A methionine in an exposed loop is the landmark of this site, offering its side chain for packing and its backbone for hydrogen bonds. It belongs to an organic solvent tolerance-like N-terminal domain-containing protein from Flavobacteriales, and the binder is a 124-residue nanobody. Every structure here is computed, and every effect comes from comparing predicted interfaces, with nothing measured.

Target sequence: MKNIYALLFIMLSFSFFGQEEIPEISWDDLVIKDFEEATSETGGTFKKAVLTKEQKALDGTKIIMAGNYHVLDNFGSKTYLLSREEIIMHPMQRDEVIRLKMDKDPEIYFGRKLKISGVLHIDTDPEAETIYYITDVKKVKNTGKIEGED

Starting nanobody: QVQLQESGGGLVQAGDSLRLSCAASGRTSSIVIMGWFRQAPGKEREFVAGIFWSSGSTHYADFVKGRFTISRDNVKNTVYLQMNSLKPEDTAVYYCAALAFGSPSSTRFLDFYWGQGTQVTVSS

The predicted pose of the binder on its target:
Amino acid sequence: MKNIYALLFIMLSFSFFGQEEIPEISWDDLVIKDFEEATSETGGTFKKAVLTKEQKALDGTKIIMAGNYHVLDNFGSKTYLLSREEIIMHPMQRDEVIRLKMDKDPEIYFGRKLKISGVLHIDTDPEAETIYYITDVKKVKNTGKIEGED
Amino acid sequence: QVQLQESGGGLVQAGDSLRLSCAASGRTSSIVIMGWFRQAPGKEREFVAGIFWSSGSTHYADFVKGRFTISRDNVKNTVYLQMNSLKPEDTAVYYCAALAFGSPSSTRFLDFYWGQGTQVTVSS
């Protein structure tokens, strides 16, 4: 009887203590320090991002990140973005924008600051629209609670 | 890659209206935002108004206070700034600007392109 309660207590402690914390990453973590020139099969030149080992390790991981939310509407084709700075005020480097892969617009207004969670993906293909994109996007409230979690 | 040509500036009296135009050429399919900045003598260049090219969503600096209206003509690749109730403090060189997608050979996602500017002078 005592051994059963001790085991249950240990299991409850491990469950509580073992709760994963989703890391919040910064725009500084995503800065690309180096680009290399590459030539396509058709002879065009492009700049390919060179990732650090730390950046490669972020690929496919769940993260929290904050930025400025934008929707670029090209005649019904919508692109959802998180950016380091407001688009209208600044030219923008390729490492200062993240594409958000979402099924629908979550009614977020232009230029609104937003904190999100999701799975970060890194695409160094020079024909990729963005180096960074996030899937499974969820809003993180000012309380720190991720929308859609109980 | 994007060239911008302004027109419509001039000398007017306080209370008058002017309409500025800016025609874009070159890689116009890459344009995301067009807009206007201004620079008065001895001052830094400041944002006036912007319009998202596809959606037509507009944004204005606070000092505009409903006196200026930005609009676009997608067929002509032209943006307009209608300036009403002009004041002497609106005297400046007005610059057309475009934000466009960077090319694959660029490290930029969005690049700025500037026109040559058009002088607006408002006398009292």
């Amino acid at each position: 009887m005592k051994n059963i309660y001790a085991l249950l207590f240990i299991m409850l402690s491990f469950s509580f203590f073992g709760q994963e914390e989703i890391p919040e990453i910064s725009w500084d973590d995503l800065v690309i320090k180096d680009f290399e020139e590459a030539t396509s099969e058709t002879g065009g030149t492009f700049k390919k991002a060179v990732l650090t080992k730390e950046q490669k390790a972020l690929d496919g991981t769940k993260i929290i990140m904050a930025g400025n939310y934008h929707v670029l509407d090209n005649f019904g084709s919508k692109t959802y973005l998180l950016s380091r700075e407001e688009i209208i005020m600044h030219p923008m480097q390729r490492d200062e924008v993240i594409r958000l892969k979402m099924d629908k617009d979550p009614e977020i207004y232009f230029g609104r600051k937003l904190k999100i969670s999701g799975v970060l993906h890194i695409d160094t293909d020079p024909e990729a629209e963005t180096i960074y994109y996030i899937t499974d996007v969820k809003k993180v409230k000012n309380t720190g609670k991720i929308e859609g979690e109980d | 890659q994007v060239q911008l040509q302004e027109s419509g500036g001039g000398l007017v009296q306080a209370g008058d209206s002017l309409r500025l135009s800016c025609a874009a050429s070159g890689r116009t399919s890459s344009i995301v935002i067009m807009g206007w900045f201004r620079q008065a003598p001895g001052k830094e260049r400041e944002f006036v108004a912007g319009i998202f090219w596809s959606s037509g969503s507009t944004h204005y600096a606070d000092f505009v206070k409903g006196r200026f209206t930005i609009s676009r003509d997608n067929v002509k690749n032209t943006v307009y700034l209608q300036m009403n109730s002009l004041k002497p403090e609106d005297t400046a060189v007005y610059y057309c600007a475009a934000l466009a997608f960077g090319s694959p050979s660029s490290t930029r996602f969005l690049d700025f392109y500037w026109g040559q500017g058009t002088q607006v002078t408002v006398s009292s």

Numbering runs sequentially along each chain and follows no antibody scheme. The methionine is the target's Met92, in a loop running from Ile87 to Arg94. The nanobody lays CDR3 along this loop, with Phe109 and Leu110 both bonding to the Met92 backbone, while CDR1 and CDR2 reach a neighbouring patch around the target's Leu72 and Phe110. Each step alters the parent sequence, meaning the best design so far, and is compared with it. Substituted residues are always the nanobody's.

The first step changes phenylalanine 52 to glutamate in CDR2, where the ring rests on the target's Leu72 and Phe110. Computationally, the variant binds less well than the parent sequence. Glu52 finds no stable partner, probably because a carboxylate is poorly suited to two nonpolar side chains.

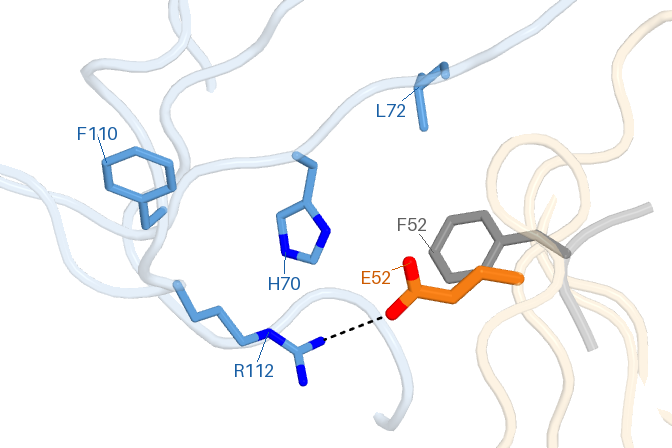
Phenylalanine 52 to glutamate near target Leu72 and Phe110, with the old side chain gray, the new one orange and target residues blue. Each close-up shows one of several predicted models, with close polar atoms joined by dashes; the text follows the consensus of the predictions, so the two can differ.

Next come two CDR3 substitutions, alanine 97 to valine and leucine 99 to valine. Ala97 has no regular contact, and Leu99 brushes the target's Ile88, His90 and Pro91. The predicted affinity exceeds that of the parent sequence, and both are carried forward. Val99 and the binder's Phe112 now pack against Ile88, which Val97 also grazes, although hydrogen bonds from the binder's Pro104 and Ser106 disappear. Closer nonpolar packing around Ile88 may explain the gain, but neither valine can be credited alone.

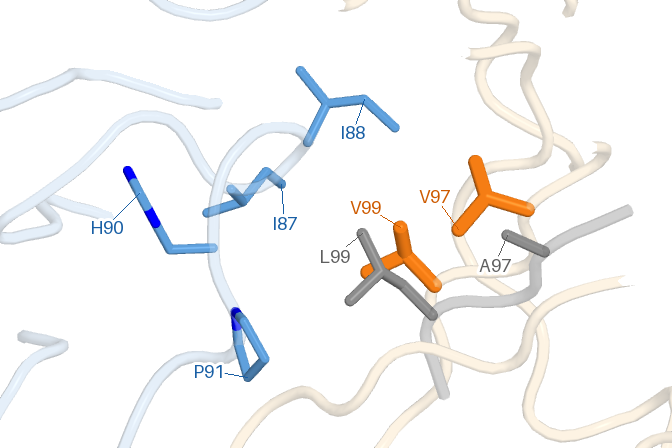
Alanine 97 to valine and leucine 99 to valine, with target Ile87, Ile88, His90 and Pro91.

Threonine 107 to glycine alters a CDR3 residue that lies against the target's Phe35 and Lys47 and hydrogen-bonds to Gln93 and the Arg94 backbone. The expected effect on affinity is strongly detrimental. Gly107 only skims Lys47, Gln93 and Arg94. Threonine offers both a methyl group and a hydroxyl, and since the backbone bond vanishes too, its branched side chain probably also steadies the loop.

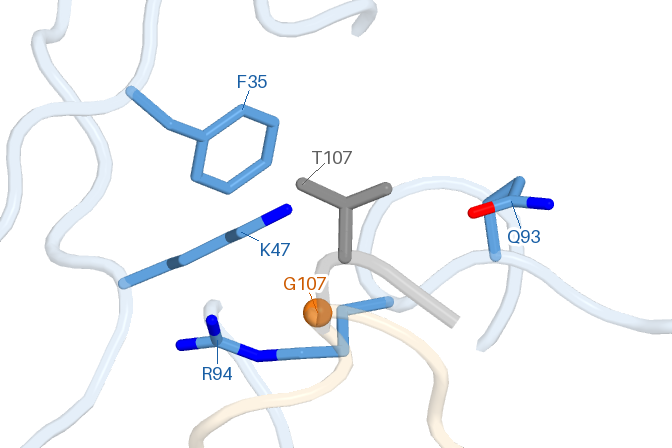
Threonine 107 to glycine, with target Phe35, Lys47, Gln93 and Arg94.

Phenylalanine 101 to valine, also in CDR3, replaces a ring in marginal contact with the target's Leu72. This binder should hold the target less avidly than the parent sequence. Val101 makes no lasting contact, and the binder's Val32, Phe47 and Leu110 lose packing on target Leu72, Met89 and Met92, respectively. These scattered losses suggest that valine disturbs how the binder sits.

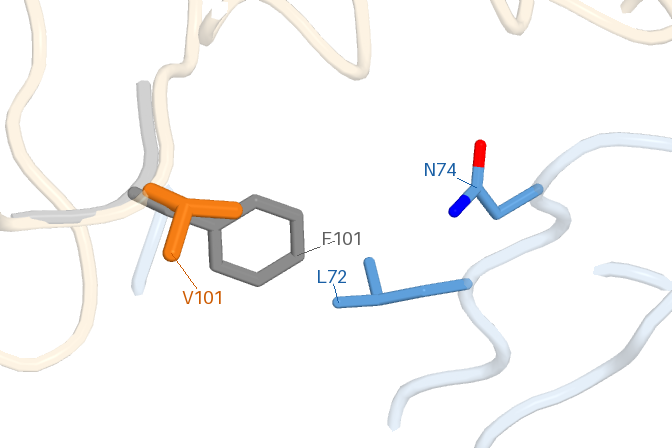
Phenylalanine 101 to valine, with target Leu72 and Asn74.

The next step combines serine 57 to valine, histidine 59 to tyrosine and aspartate 111 to tyrosine. In CDR2, Ser57 grazes the target's Ile108 and His59 leans on its Phe110, while Asp111 in CDR3 has no steady partner. The computed binding call is a large loss. The variant cannot be placed on the target with confidence, so there are no contacts to say which substitution is responsible.

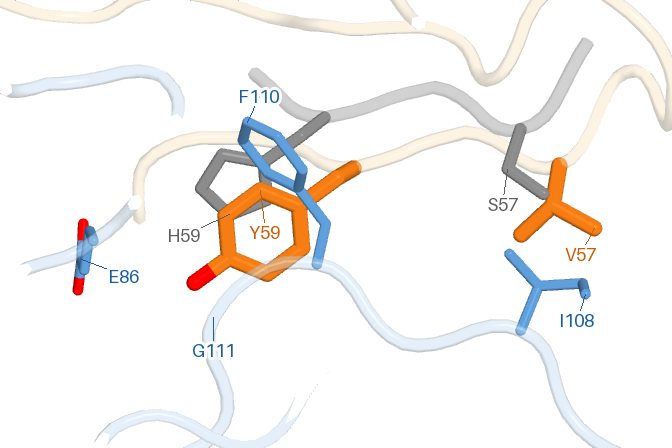
Serine 57 to valine and histidine 59 to tyrosine, with target Glu86, Ile108 and Phe110.

Serine 29 to alanine removes a hydroxyl from a CDR1 residue with no consistent target contact. In the model, this binder performs comparably to the parent sequence, which is retained. Ala29 is equally unengaged, so the hydroxyl seems to contribute little here.

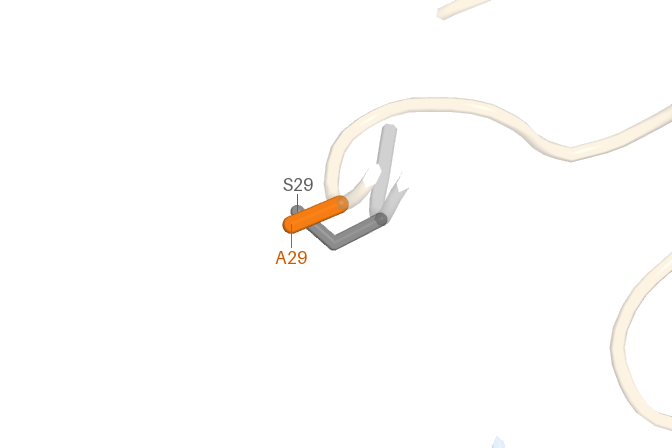
Serine 29 to alanine, with no target residue near enough to be drawn.

Three CDR3 substitutions follow together: valine 99 to threonine, phenylalanine 109 to leucine and phenylalanine 112 to tyrosine. On the target, Val99 meets Ile88, Phe109 sits among Leu81, Arg94, Val97 and Thr130, and Phe112 covers Ile88 through Pro91. The predicted affinity trails far behind that of the parent sequence. No reliable bound arrangement emerges. Adding two hydroxyls beside a largely nonpolar loop while shrinking a well-surrounded side chain could account for this, though the effects cannot be separated.

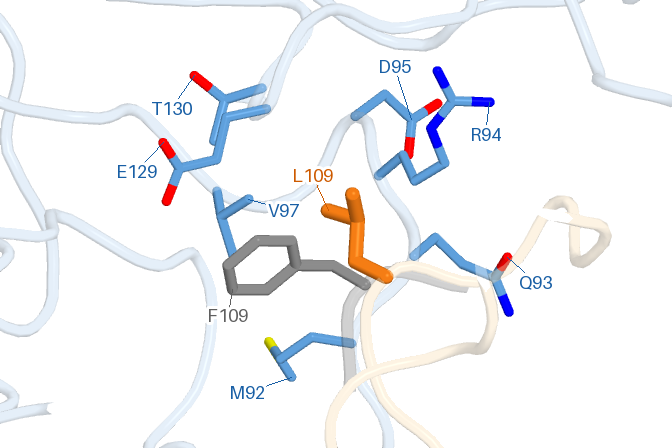
Phenylalanine 109 to leucine, overlaid on the earlier design's pose, with target Met92, Arg94, Val97 and Thr130.

In CDR2, phenylalanine 52 to tryptophan is paired with serine 55 to arginine. Phe52 contacts the target's Leu72, Ile87 and Phe110, and Ser55 just reaches its Asp73. The modelled effect on affinity is detrimental. Trp52 keeps Leu72 and Ile87 but loses Phe110, while Arg55 forms a salt bridge with Asp73 and comes close to the target's Lys78. A poorer ring fit or repulsion from that lysine may outweigh the salt bridge.

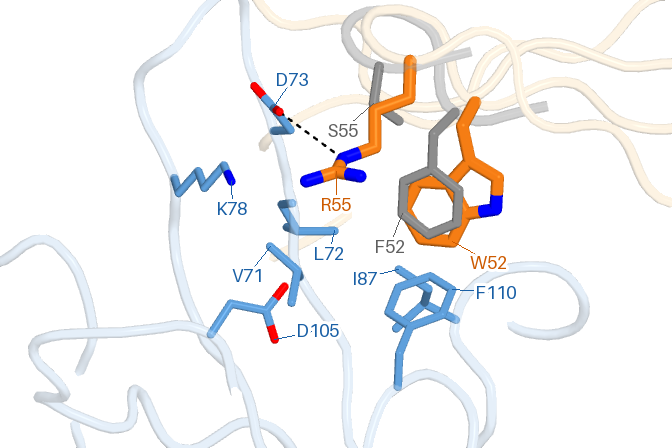
Phenylalanine 52 to tryptophan and serine 55 to arginine, with target Leu72, Asp73, Lys78, Ile87 and Phe110.

Arginine 108 to leucine takes the charge off a CDR3 residue lying loosely beside the target's Met92, Gln93 and Arg94. The variant is expected to bind about as avidly as the parent sequence and is not adopted. Leu108 packs on Gln93, and the binder's Pro104 and Ser106 regain their hydrogen bonds to target Lys47 and Arg94. The charge appears dispensable, but the added contacts bring no clear benefit.

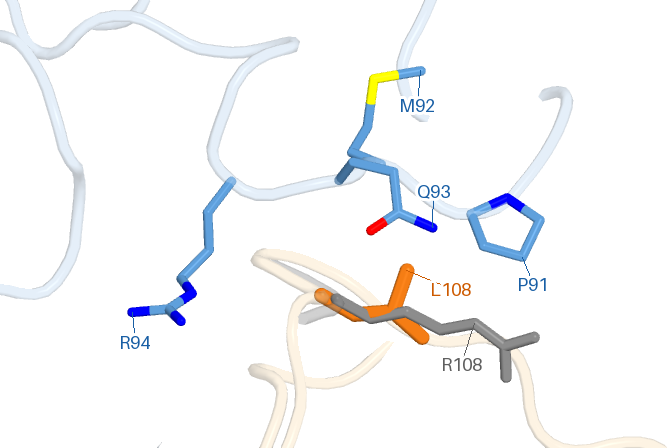
Arginine 108 to leucine, with target Pro91, Met92, Gln93 and Arg94.

Another CDR3 step joins serine 105 to valine, phenylalanine 109 to isoleucine and phenylalanine 112 to histidine. Ser105 skims the target's Thr45 through Lys47, Phe109 occupies the pocket by Leu81 and Val97, and Phe112 lies along Ile88 through Pro91. The predicted result for binding is a loss. Val105 only grazes Thr45. Ile109 keeps the Met92 backbone bond and picks up Glu129, but gives up Leu81 and Arg94. His112 hydrogen-bonds to the target loop's backbone yet leaves Met89. The new polar contacts may not repay the lost packing.

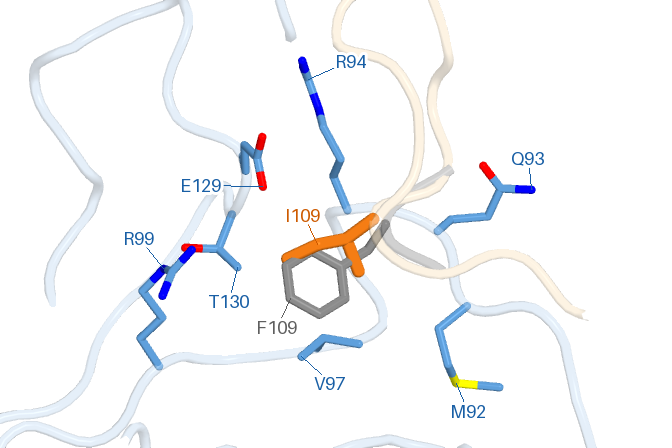
Phenylalanine 109 to isoleucine, with target Met92, Arg94, Val97, Glu129 and Thr130.

Serine 54 to glycine concerns a CDR2 residue that hydrogen-bonds to the target backbone at Asp73 and Phe75. Computationally, the variant binds much like the parent sequence, so serine stays. Gly54 touches both residues only lightly. Hydrogen bonds at an interface's edge compete with water, which may be why these are worth so little.

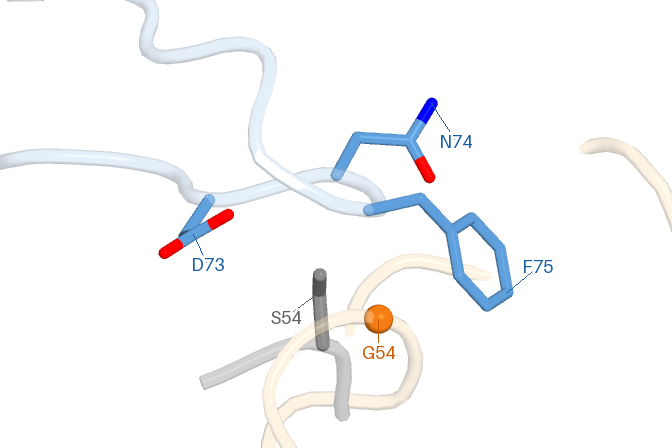
Serine 54 to glycine, with target Asp73, Asn74 and Phe75.

Serine 54 to asparagine then accompanies arginine 108 to proline, replacing the same backbone-bonding serine and the arginine that grazes target Met92 through Arg94. The computed affinity falls short of that of the parent sequence. Asn54 trades the hydrogen bonds for packing on Phe75, and Pro108 remains loosely engaged. The binder's Phe47, Pro104 and Thr107 lose packing on target Met89, Phe46 and Lys47. Proline may distort CDR3, although a cost from asparagine cannot be excluded.

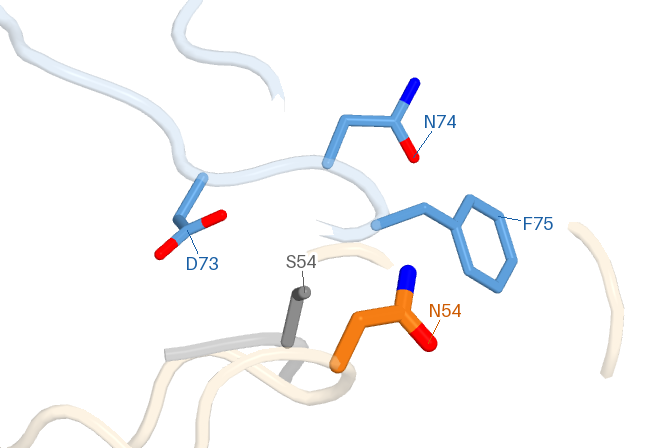
Serine 54 to asparagine, with target Asp73, Asn74 and Phe75.

Arginine 108 to phenylalanine puts a ring in place of that same light contact with target Met92 through Arg94. The predicted effect on affinity is beneficial, and the variant becomes the parent sequence. Phe108 packs against both Pro91 and Gln93, whereas leucine settled only on Gln93. Aromatic faces pair well with proline rings, which plausibly explains the difference.

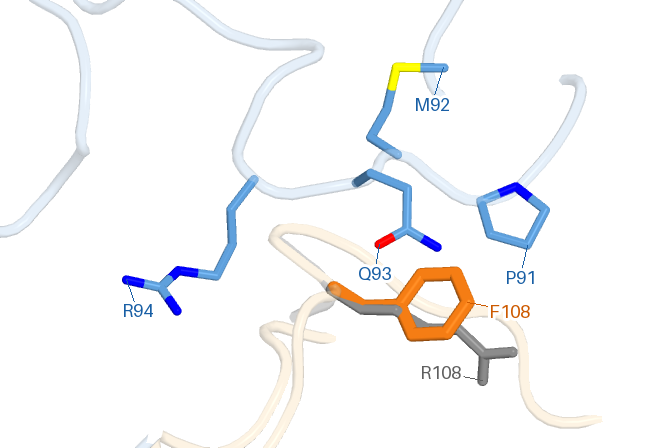
Arginine 108 to phenylalanine, with target Pro91, Met92, Gln93 and Arg94.

The following step brings histidine 59 to isoleucine, phenylalanine 109 to alanine and leucine 110 to isoleucine. His59 rests on the target's Phe110, Phe109 fills its pocket, and Leu110 lies against target Ile87. This binder should bind far less avidly than the parent sequence. Both backbone bonds to Met92 survive, and Ile110 packs on Ile87 and Met92. However, Ala109 no longer reaches Leu81 or Thr130, and Ile59 leaves Phe110 to graze Ile88. The emptied pocket is a likely contributor, and backbone pairing alone seems insufficient.

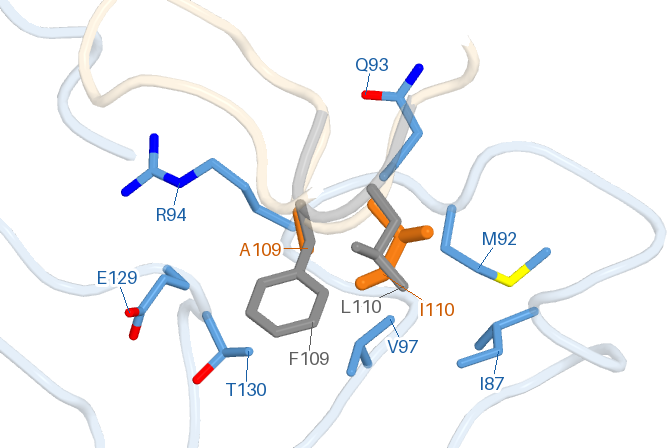
Phenylalanine 109 to alanine and leucine 110 to isoleucine, with target Ile87, Met92, Arg94, Val97 and Thr130.

Valine 99 to leucine is next combined with phenylalanine 101 to leucine. In the current model, Val99 brushes the target's Ile87 and Ile88, and Phe101 packs on its Leu72. The modelled binding call is a loss. Leu99 adds only a faint contact with His90, Leu101 has no steady partner, and the binder's Phe112 comes off Ile88. Leu99 may crowd the ring at 112, but the pair leaves the cause open.

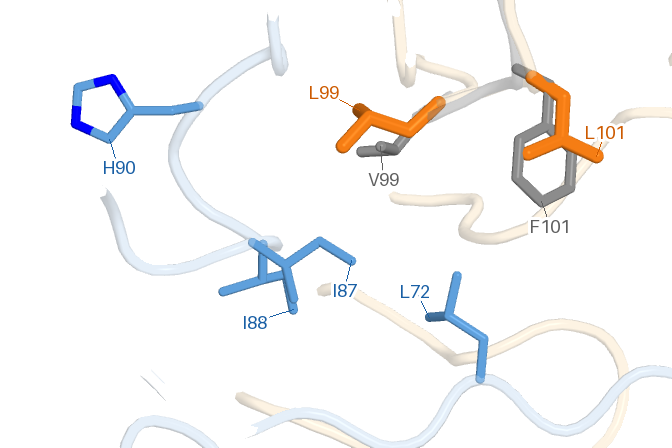
Valine 99 to leucine and phenylalanine 101 to leucine, with target Leu72, Ile87, Ile88 and His90.

Valine 99 to leucine also appears alongside serine 55 to aspartate and phenylalanine 112 to leucine. Ser55 grazes the target's Asp73, Val99 grazes Ile87 and Ile88, and Phe112 spans Ile87 through Pro91. In the computation, this binder compares favorably with the parent sequence, and all three substitutions are kept. Asp55 has no regular contact, Leu99 lightly lines the whole stretch from Ile87 to Pro91, and Leu112 concentrates on Met89 and Pro91. The binder's Ile33 and Phe37 now close on Met89, while its Phe47 and His59 release target Ile88 and Phe110. A smaller residue at 112 may make room for Leu99 and let Met89 settle deeper, though no substitution is isolated.

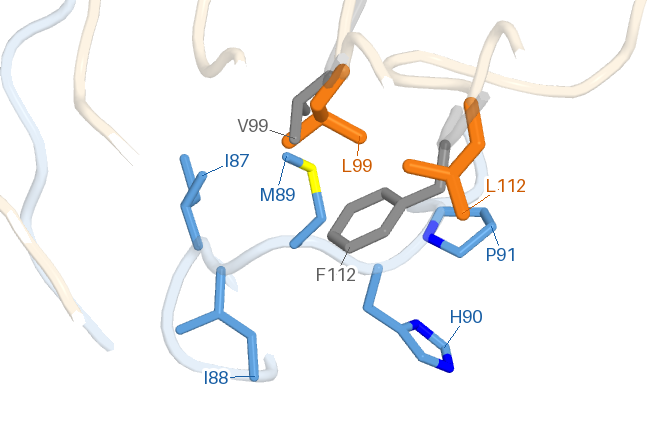
Valine 99 to leucine and phenylalanine 112 to leucine, with target Ile87 through Pro91.

Leucine 99 to threonine changes the residue now lightly lining target Ile87 through Pro91. The predicted affinity is far below that of the parent sequence. Thr99 hydrogen-bonds to the Ile88 backbone and other binder residues gain packing on Ile87 and Ile88, but Leu112 loses Met89. A hydroxyl is probably costly in this nonpolar cluster even with a partner, consistent with the earlier variant containing Thr99.

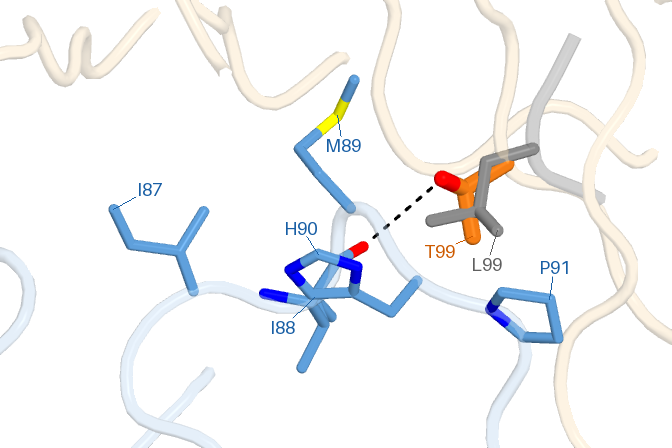
Leucine 99 to threonine, with target Ile87 through Pro91.

Phenylalanine 101 to leucine, now on its own, replaces the ring lying against the target's Leu72. The expected effect on affinity is beneficial, and the substitution is kept. Leu101 has no stable target contact, and the only gain is the binder's Pro104 packing on target Phe46. The contacts explain little. Since valine here, and leucine paired with Leu99, fared worse in earlier backgrounds, the effect may depend on how neighbouring residues shape CDR3.

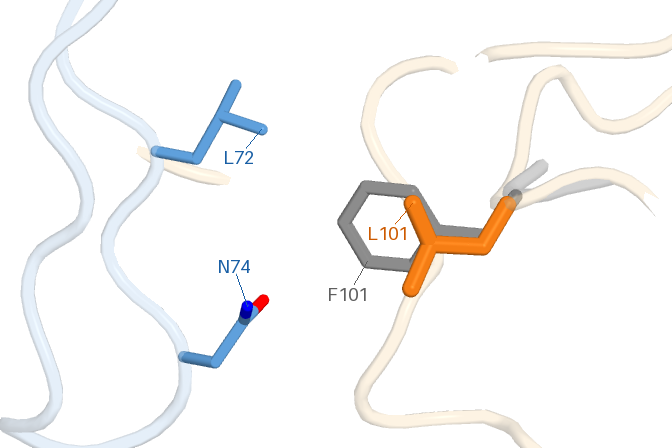
Phenylalanine 101 to leucine, with target Leu72 and Asn74.

That variant is the best design overall, with a confidently modelled interface and predicted binding far better than at the start. It carries Asp55, Val97, Leu101, Phe108 and Leu112, with position 99 back at its original leucine.

Final nanobody: QVQLQESGGGLVQAGDSLRLSCAASGRTSSIVIMGWFRQAPGKEREFVAGIFWSDGSTHYADFVKGRFTISRDNVKNTVYLQMNSLKPEDTAVYYCVALALGSPSSTFFLDLYWGQGTQVTVSS

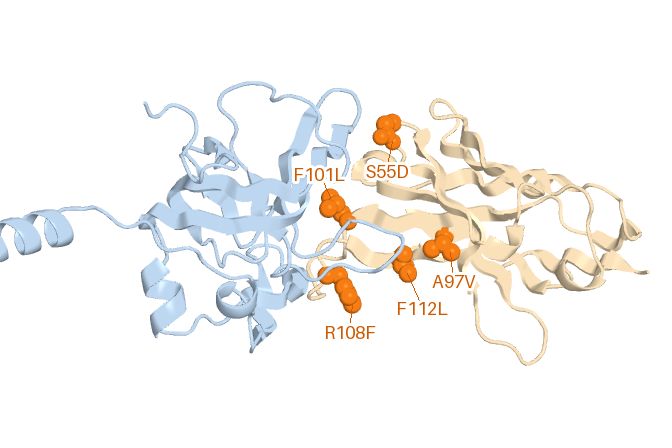
The final complex, with the target pale blue, the binder pale orange and side chains that differ from the start as orange spheres.

The predictions favor a binder whose CDR3 pairs backbone to backbone with the target's Met92 and Arg94 and surrounds those bonds with well-fitted side chains. At binder position 107 they favor threonine, which both packs and hydrogen-bonds, and at 108 an aromatic ring against target Pro91 and Gln93. Position 109 appears to need phenylalanine to fill the pocket by target Leu81, Val97 and Thr130, although its replacements all came with other substitutions. The target's Ile87 to Met89 stretch calls for nonpolar cover, supplied by the binder's Ile33, Phe37, Phe47, Phe52, Val97, Leu110 and Leu112, with Leu99 alongside. Positions 99, 101 and 112 are best judged together, while 29 and 54 tolerate the small residues tried.

The models disfavor glycine at 107, threonine at 99, glutamate at 52 and valine at 101, and, less certainly, proline at 108 and smaller residues at 109. Every substitution that forms a new salt bridge or hydrogen bond of its own belongs to a variant predicted to bind worse, so such contacts look like a poor exchange for nonpolar fit at this site.